# Shaping a nanobody against an acyl carrier protein

The starting design is a nanobody (VHH) that lies against a largely helical surface of an acyl carrier protein from Bacteroidales, using its CDR loops and part of its framework. All structures and effects described here come from computation, not from experiment.

Target: MEFDEIKAIAFMRANSGIDTTAYDDDQLLNIIDIIWDFYEENGLLDIDADEEMDDEEDILDDLVAYATRMLKKDKQAKVDSLHIKPLIEAEIAYEQTLEPS

Starting binder: EVQLVESGGGLVQAGGSLRLSCVASGIGASLYFMAWYRQPPGNERDWVATIIDAGAVYADSVKGRFTVSRDNAKNTLYLQMNSLEPEDTATYYCWDVLRRIWGQGTLVTVSS

This is the structural model for those sequences.
Amino acid sequence: MEFDEIKAIAFMRANSGIDTTAYDDDQLLNIIDIIWDFYEENGLLDIDADEEMDDEEDILDDLVAYATRMLKKDKQAKVDSLHIKPLIEAEIAYEQTLEPS
Amino acid sequence: EVQLVESGGGLVQAGGSLRLSCVASGIGASLYFMAWYRQPPGNERDWVATIIDAGAVYADSVKGRFTVSRDNAKNTLYLQMNSLEPEDTATYYCWDVLRRIWGQGTLVTVSS
């Protein structure tokens, strides 16, 4: 099953545990894009990721730090820093619902 | 280092209940971000449930029948399965989402 940005946004709103009514879909989409940029920058995207993955690092802490920096550089992002981690966790949880490719 | 061992599988009649356990061991083991998957015989592995800090999320096919919980003092993740159906027959795996570690699996067979 493919990643669907519309479903991912709905999942984040339902399952992050924070009140997302202050954020429009574009703000949540920006967070999704940042997550996938992080995956690409760190070689986590594709190809046989399930074969020779190096899982020794805690990618969640690194990803949250990365997203925090990217959102601070974007003056229009307007995302509360306390909401970044819960929103990322919910997006990663959406990823778990997808079939392995 | 970190290992996950599932247990509690077996043969159960339709309508019955079963509780699966997944014990995490090793230095740095934690149950912070965990999932359950299942693989029916001859089929692909399917997502069952995920537990994160905000709570647990379930596949539609098990919602209302299955409950995920954890006991951090015992480093154990649980899957309580109620109202079992033959379609729930599968090998059940726990998955550490952040470390990307599978357990060995425990077989559940639901007979009609």
């Amino acid at each position: 099953m493919e990643f669907d940005e519309i479903k991912a946004i709905a999942f984040m709103r339902a399952n992050s545990g924070i009140d997302t009514t202050a954020y429009d879909d574009d703000q949540l989409l920006n967070i999704i894009d940042i997550i996938w940029d992080f995956y690409e920058e760190n070689g986590l995207l594709d190809i046989d990721a399930d074969e020779e993955m190096d899982d020794e690092e805690d990618i969640l802490d690194d990803l949250v730090a990365y997203a925090t920096r990217m959102l601070k550089k974007d003056k229009q992002a307007k995302v509360d820093s306390l909401h970044i981690k819960p929103l990322i966790e919910a997006e990663i949880a959406y990823e778990q619902t997808l079939e392995p490719s | 280092e970190v290992q996950l061992v599932e247990s509690g599988g077996g043969l159960v009649q339709a309508g019955g209940s079963l509780r699966l356990s997944c014990v995490a061991s090793g230095i740095g083991a934690s149950l912070y971000f965990m999932a359950w998957y299942r693989q029916p015989p001859g089929n692909e592995r399917d997502w069952v449930a995920t537990i994160i800090d905000a709570g647990a999320v379930y596949a539609d096919s098990v919602k209302g029948r299955f409950t995920v919980s954890r006991d951090n003092a015992k480093n154990t993740l649980y899957l309580q399965m109620n109202s079992l159906e033959p379609e729930d027959t599968a090998t059940y795996y726990c998955w550490d989402v952040l470390r990307r570690i599978w357990g060995q699996g425990t077989l559940v067979t639901v007979s009609s």

Residues are numbered sequentially along each chain, not by an antibody scheme. The binder's CDR1 and CDR2 meet around target E89, and CDR2 also reaches target F11 and N15. CDR3 touches target M53, L60 and Q96, while framework residues Y37 and W47 close in on the same Q96.

## 1. V97→A and L98→I

In CDR3, V97 rests against target Q96 and L98 against target L60. What happens when one shrinks and the other branches differently?

Result: Predicted binding is weaker. A97 only grazes Q96, I98 leaves L60, and binder Y37 and W95 lose hydrogen bonds to Q96, although binder T50 gains one. Looser packing at either position could be responsible.

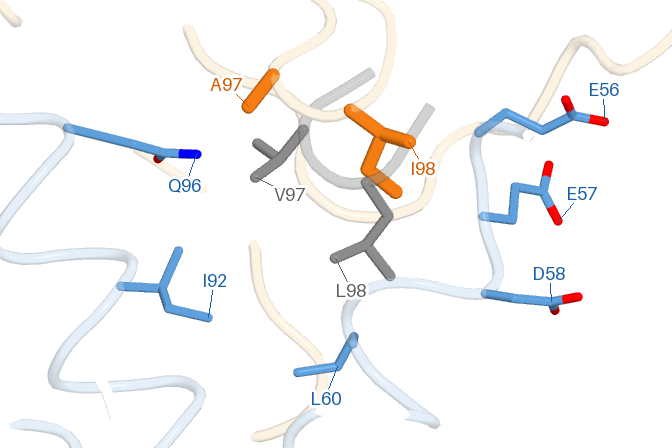
V97→A and L98→I near target L60, I92 and Q96, with old side chains gray, new ones orange and target residues blue. Here and below, any dashes link polar atoms that lie close in one sampled model; the discussion ignores those that don't recur across predictions.

## 2. Y32→K

Y32 in CDR1 lies against target L60, K85 and E89, hydrogen-bonding to E89. How does lysine fare here?

Result: The substitution is predicted to destabilize the complex. K32 forms salt bridges with target D58 and D61, but these apparently do not repay the loss of the ring's contacts.

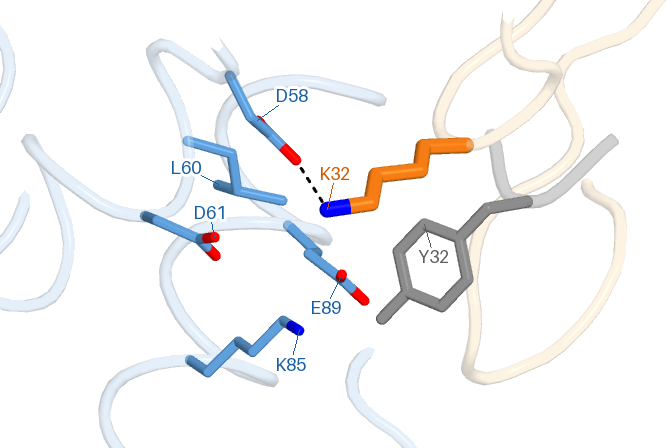
Y32→K among target D58, L60, D61, K85 and E89.

## 3. F33→G and V57→E

F33 in CDR1 covers target E89, I92 and A93, and V57 in CDR2 meets target F11 and N15. What do glycine and glutamate do in their places?

Result: Predicted binding is much weaker, and the binder cannot be placed reliably. Removing the ring may leave a cavity, while a charge probably sits poorly beside F11.

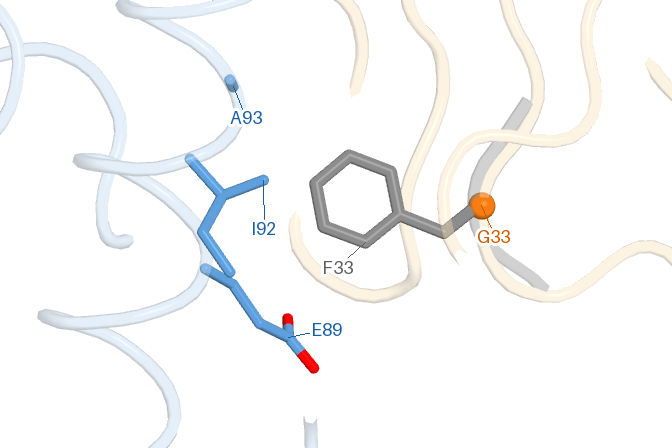
F33→G laid onto the earlier pose, beside target E89, I92 and A93.

## 4. L98→E

Binder L98 makes a hydrophobic contact with target L60. What if it becomes acidic?

Result: This is predicted to weaken binding greatly, leaving no dependable pose. Glutamate likely sacrifices nonpolar contact and is repelled by nearby target D58.

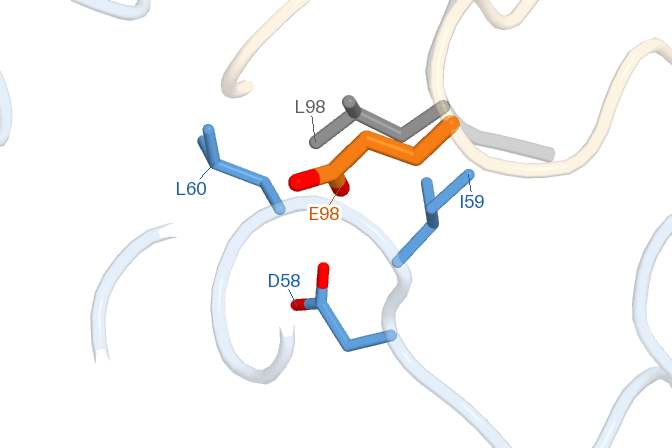
L98→E beside target D58, I59 and L60.

## 5. F33→V and V57→H

What follows when valine replaces binder F33, over target E89, I92 and A93, and histidine replaces binder V57, against target F11 and N15?

Result: The pair is predicted to destabilize the complex severely, and its arrangement becomes uncertain. Valine may be too short or histidine too bulky and polar; the effects cannot be separated.

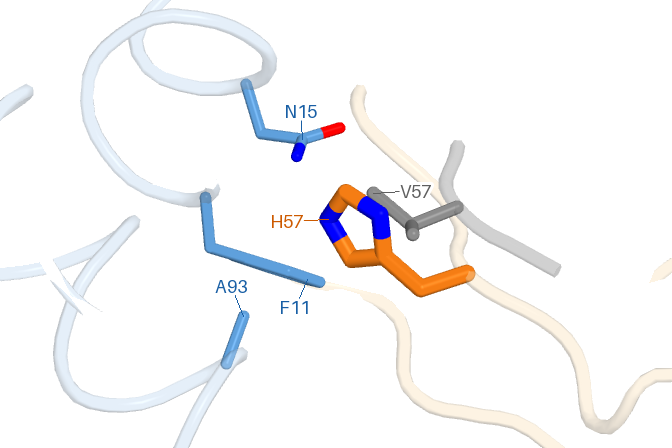
V57→H near target F11, N15 and A93.

## 6. D53→Q and V97→L

D53 in CDR2 sits near the like charge of target E89, and binder V97 touches target Q96. What comes of neutralizing the first and enlarging the second?

Result: Predicted binding is far weaker, with no trustworthy pose. Leucine may crowd Q96, though losing the aspartate could also matter.

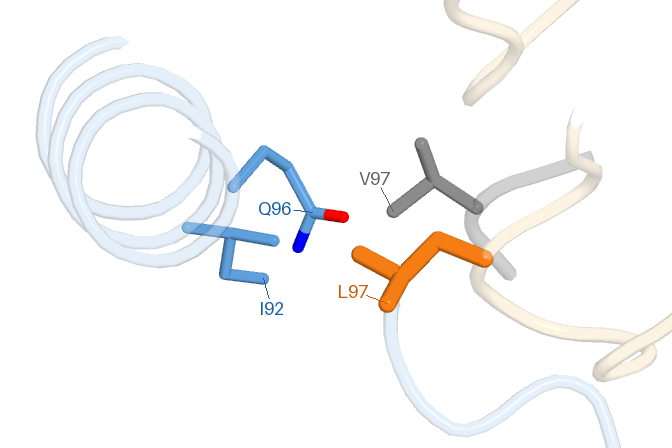
V97→L overlaid on the earlier pose, with target I92 and Q96.

## 7. A54→S

A54 in CDR2 brushes target N15, S16 and G17. What does an added hydroxyl do?

Result: It is predicted to weaken binding. S54 hydrogen-bonds to the backbone of N15, perhaps without recovering the cost of stripping water from the hydroxyl.

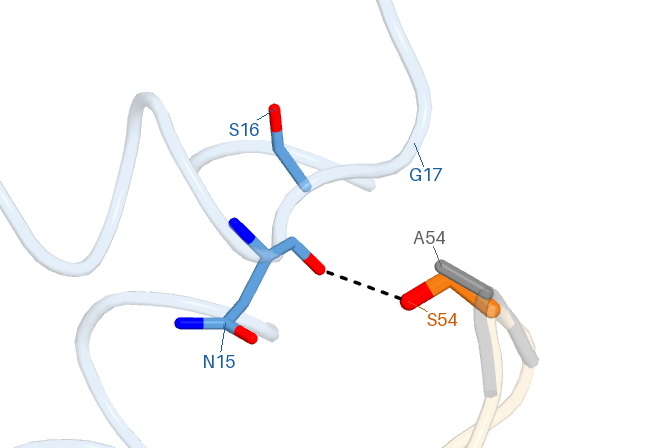
A54→S beside target N15, S16 and G17.

## 8. Y32→W and R99→N

Binder Y32 contacts target L60, K85 and E89, whereas R99 in CDR3 hardly reaches target D55. How do a larger ring and a short amide compare?

Result: Together they are predicted to destabilize the complex greatly. No reliable pose emerges, so crowding by tryptophan and lost attraction to the acidic target are only possibilities.

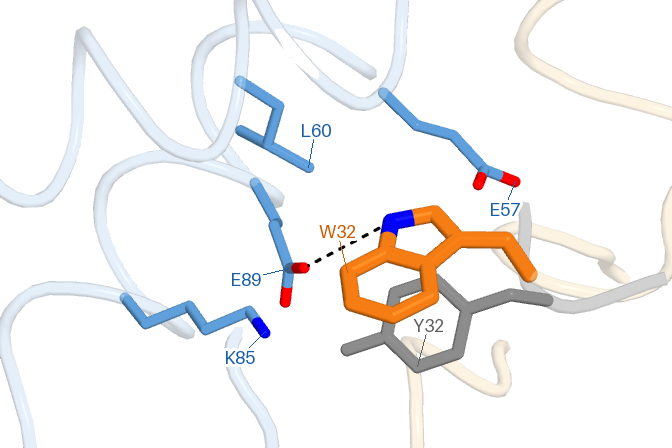
Y32→W with target E57, L60, K85 and E89.

## 9. Y32→M and F33→Q

The binder's neighboring rings, Y32 and F33, span target L60 and the helix from K85 to A93. What if both become flexible chains?

Result: Predicted binding is weaker. Q33 touches target I92 and hydrogen-bonds to the backbone of target E89, but M32 finds no lasting partner. Reduced packing is a plausible cause.

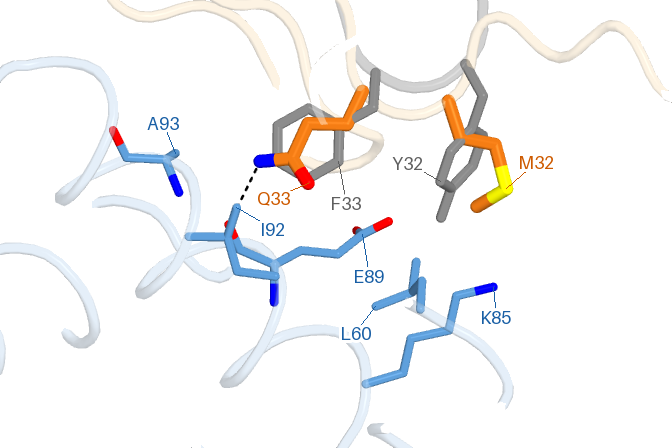
Y32→M and F33→Q facing target L60, K85, E89, I92 and A93.

## 10. D53→E

Binder D53 lies close to acidic target E89. Does lengthening it matter?

Result: Predicted binding is essentially unchanged, and the starting design remains the running best. E53 still neighbors E89, so any repulsion presumably persists.

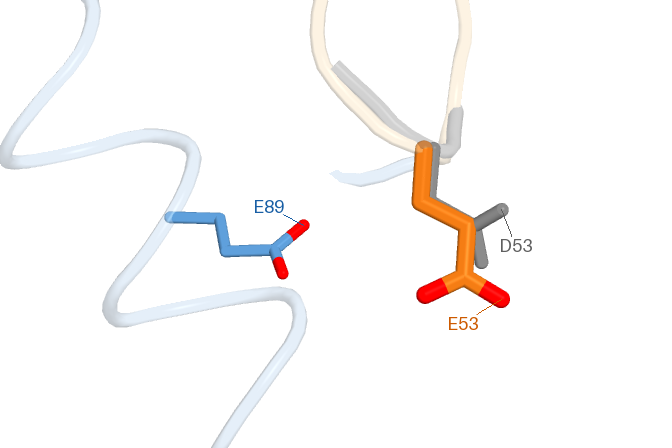
D53→E next to target E89.

## 11. L98→Q

Binder L98 leans on target L60. How does a polar but uncharged replacement behave?

Result: The variant is predicted to weaken binding. Q98 keeps the L60 contact and hydrogen-bonds to target D58, but binder F33 loses target A93 and binder Y37 loses a hydrogen bond to target Q96. These distant shifts may outweigh the local gain.

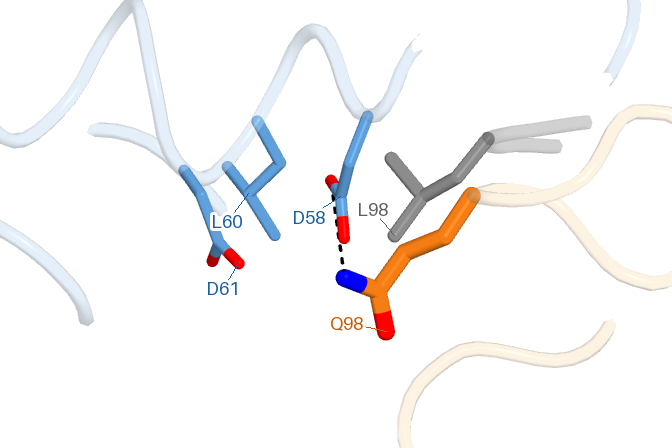
L98→Q near target D58, L60 and D61.

## 12. S30→N

S30 in CDR1 has no consistent contact with the target. What does asparagine change?

Result: Predicted binding is stronger, and this variant becomes the running best. Binder T50 now meets target A93, but N30 itself has no stable partner, so the contacts offer no direct explanation.

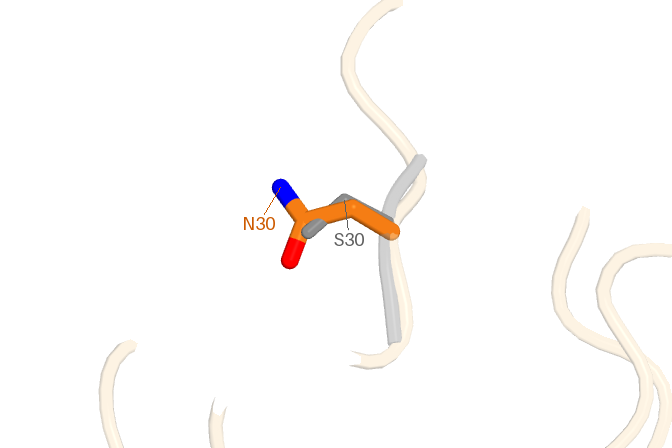
S30→N, with no target residue close enough to draw.

## 13. Y32→K and F33→I

In the running best, Y32 touches and hydrogen-bonds to target E89, while F33 covers target E89, I92 and A93. How do lysine and isoleucine fare together?

Result: They are predicted to stabilize the complex, and both join the running best. K32 forms a salt bridge with target D58 and touches L60, while I33 fits against target L60, E89 and I92. Binder D53 gains a salt bridge to target K85 and a backbone hydrogen bond to E89, although binder R100 leaves target M53.

Lysine alone was unfavorable in variant 2, so its value appears to depend on its neighbors. The smaller, still hydrophobic I33 may let the loops settle differently, but it is never tested alone.

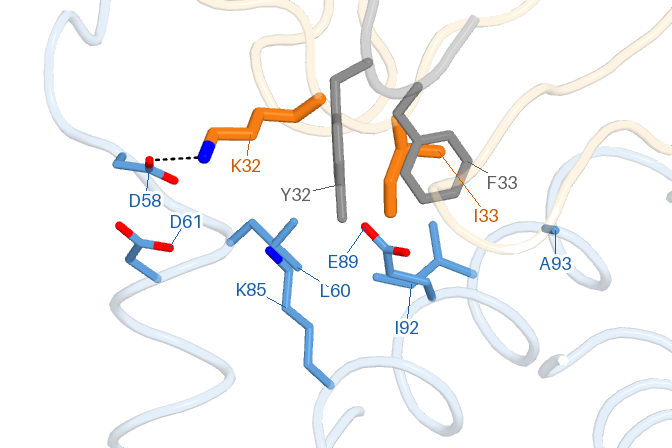
Y32→K and F33→I among target D58, L60, K85, E89 and I92.

## 14. A54→V and W95→Y

Binder A54 now rests on target S16, and W95 in CDR3 only skims target Q96. What do valine and tyrosine bring?

Result: Predicted binding is about the same, and neither is kept. V54 extends to target G17, and binder V2 and R99 engage target D55, but binder D53 loses its salt bridge. Gains and losses may cancel.

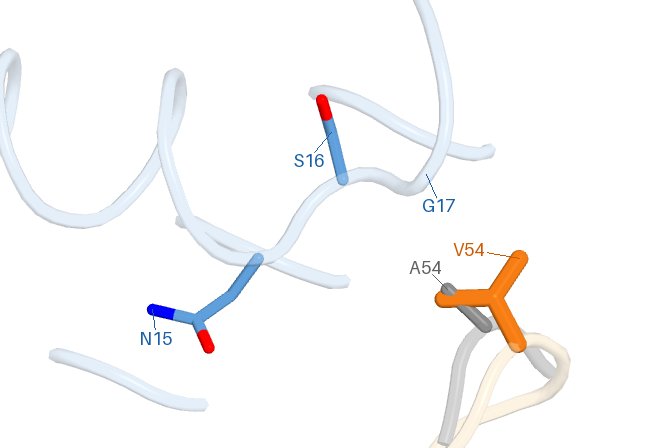
A54→V beside target N15, S16 and G17.

## 15. I52→K and D53→E

In CDR2, I52 lies against target E89 and A90, while D53 engages target K85 and E89. What is the effect of longer, charged side chains?

Result: The pair is predicted to weaken binding sharply. K52 reaches the backbone of target N15 but leaves A90; E53 keeps the salt bridge but loses the backbone hydrogen bond to E89. Either could disturb the fit, since D53→E was neutral only before those bonds formed.

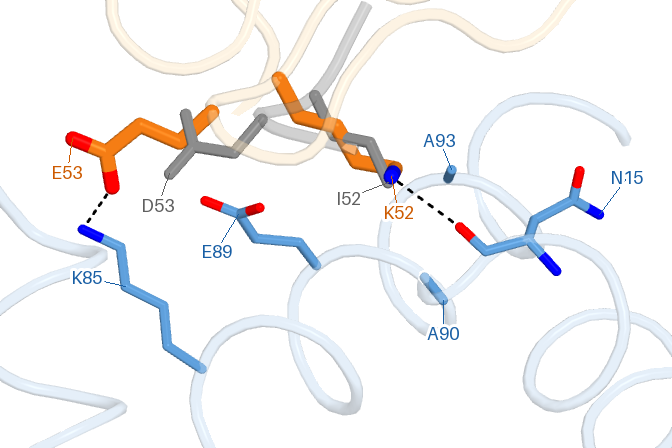
I52→K and D53→E with target N15, K85, E89 and A90.

## 16. K32→Y and R100→V

Binder K32 pairs with target D58, and R100 in CDR3 hydrogen-bonds to the backbone of target L44. What if tyrosine returns and the arginine becomes valine?

Result: Predicted binding is much weaker. Both polar links vanish, and Y32 touches target L60 while binder I33 no longer does. Removing positive charges is probably costly against this acidic target, though neither substitution is isolated.

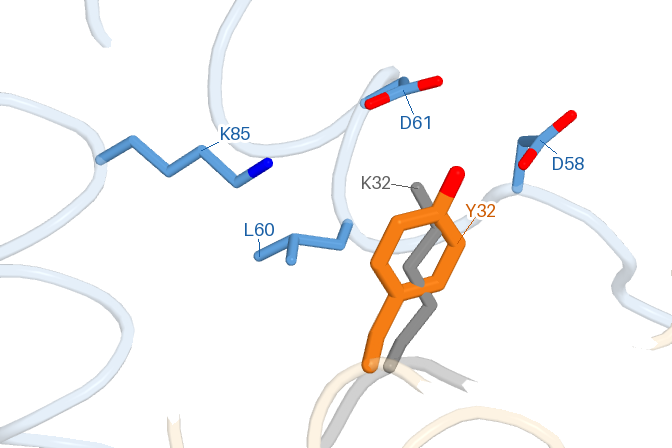
K32→Y near target D58, L60, D61 and K85.

## 17. N30→S

Binder N30 still makes no persistent target contact. What happens if serine is restored?

Result: Predicted binding hardly changes, so N30 stays. S30 also lacks a partner, although binder E1 and V2 now reach target D55. Asparagine's earlier advantage seems to depend on the surrounding loop.

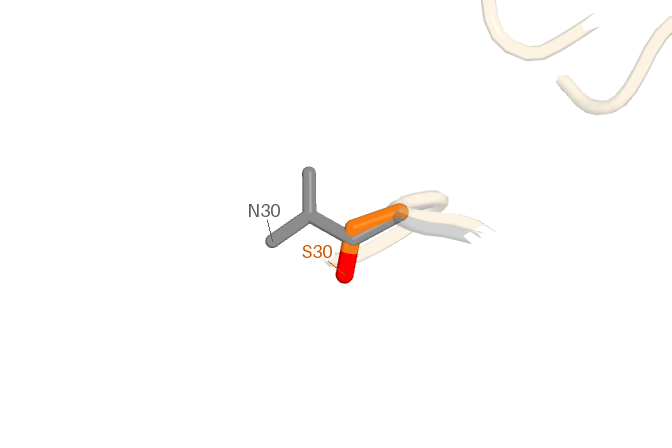
N30→S, with no target residue near enough to show.

## 18. V97→S

Binder V97 sits against target Q96. How does a small polar residue compare?

Result: Serine is predicted to destabilize the complex greatly. Binder S97 and T50 hydrogen-bond to Q96, but valine's packing and a hydrogen bond from binder Y37 are lost. Valine may help hold Q96 in position for Y37.

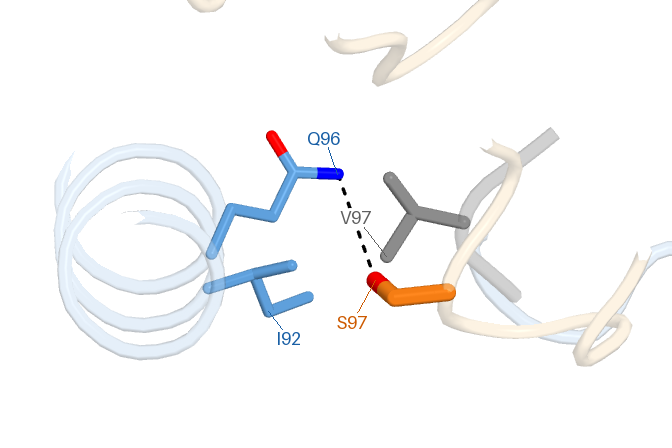
V97→S beside target I92 and Q96.

## The best design and what this target wants

The overall best is variant 13, carrying S30→N, Y32→K and F33→I. Its predicted binding is much stronger than the starting design's, and its interface is modelled with confidence.

Final binder: EVQLVESGGGLVQAGGSLRLSCVASGIGANLKIMAWYRQPPGNERDWVATIIDAGAVYADSVKGRFTVSRDNAKNTLYLQMNSLEPEDTATYYCWDVLRRIWGQGTLVTVSS

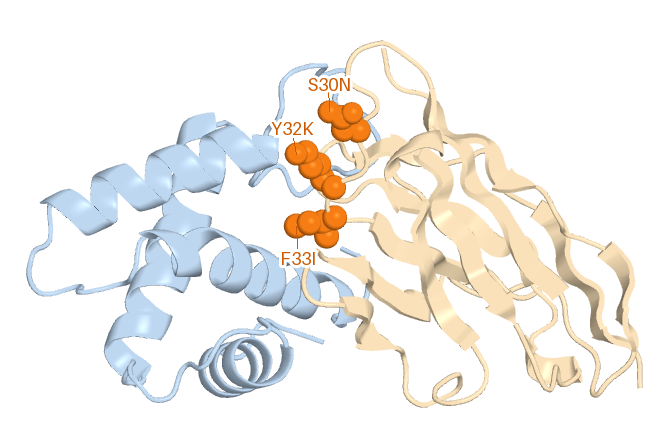
The final complex, with the target pale blue, the binder pale orange and side chains that differ from the start as orange spheres.

The predictions favor a hydrophobic center: binder I33 and L98 against target L60 and I92, binder I52 against target E89 and A90, and binder V57 against target F11. Target Q96 is best served by compact, nonpolar V97, together with packing from binder W47 and T50 and hydrogen bonds from binder Y37.

Around that center, they favor well-placed charges. Binder K32 pairs with target D58, an advantage seen only alongside I33. Binder D53 pairs with target K85, and binder R100 reaches the backbone of target L44.

They disfavor polar replacements at binder positions 54, 97 and 98, even when a new hydrogen bond appears. Glycine, valine or glutamine at 33, lysine at 52 and polar residues at 57 also look risky, although each is seen only alongside another substitution.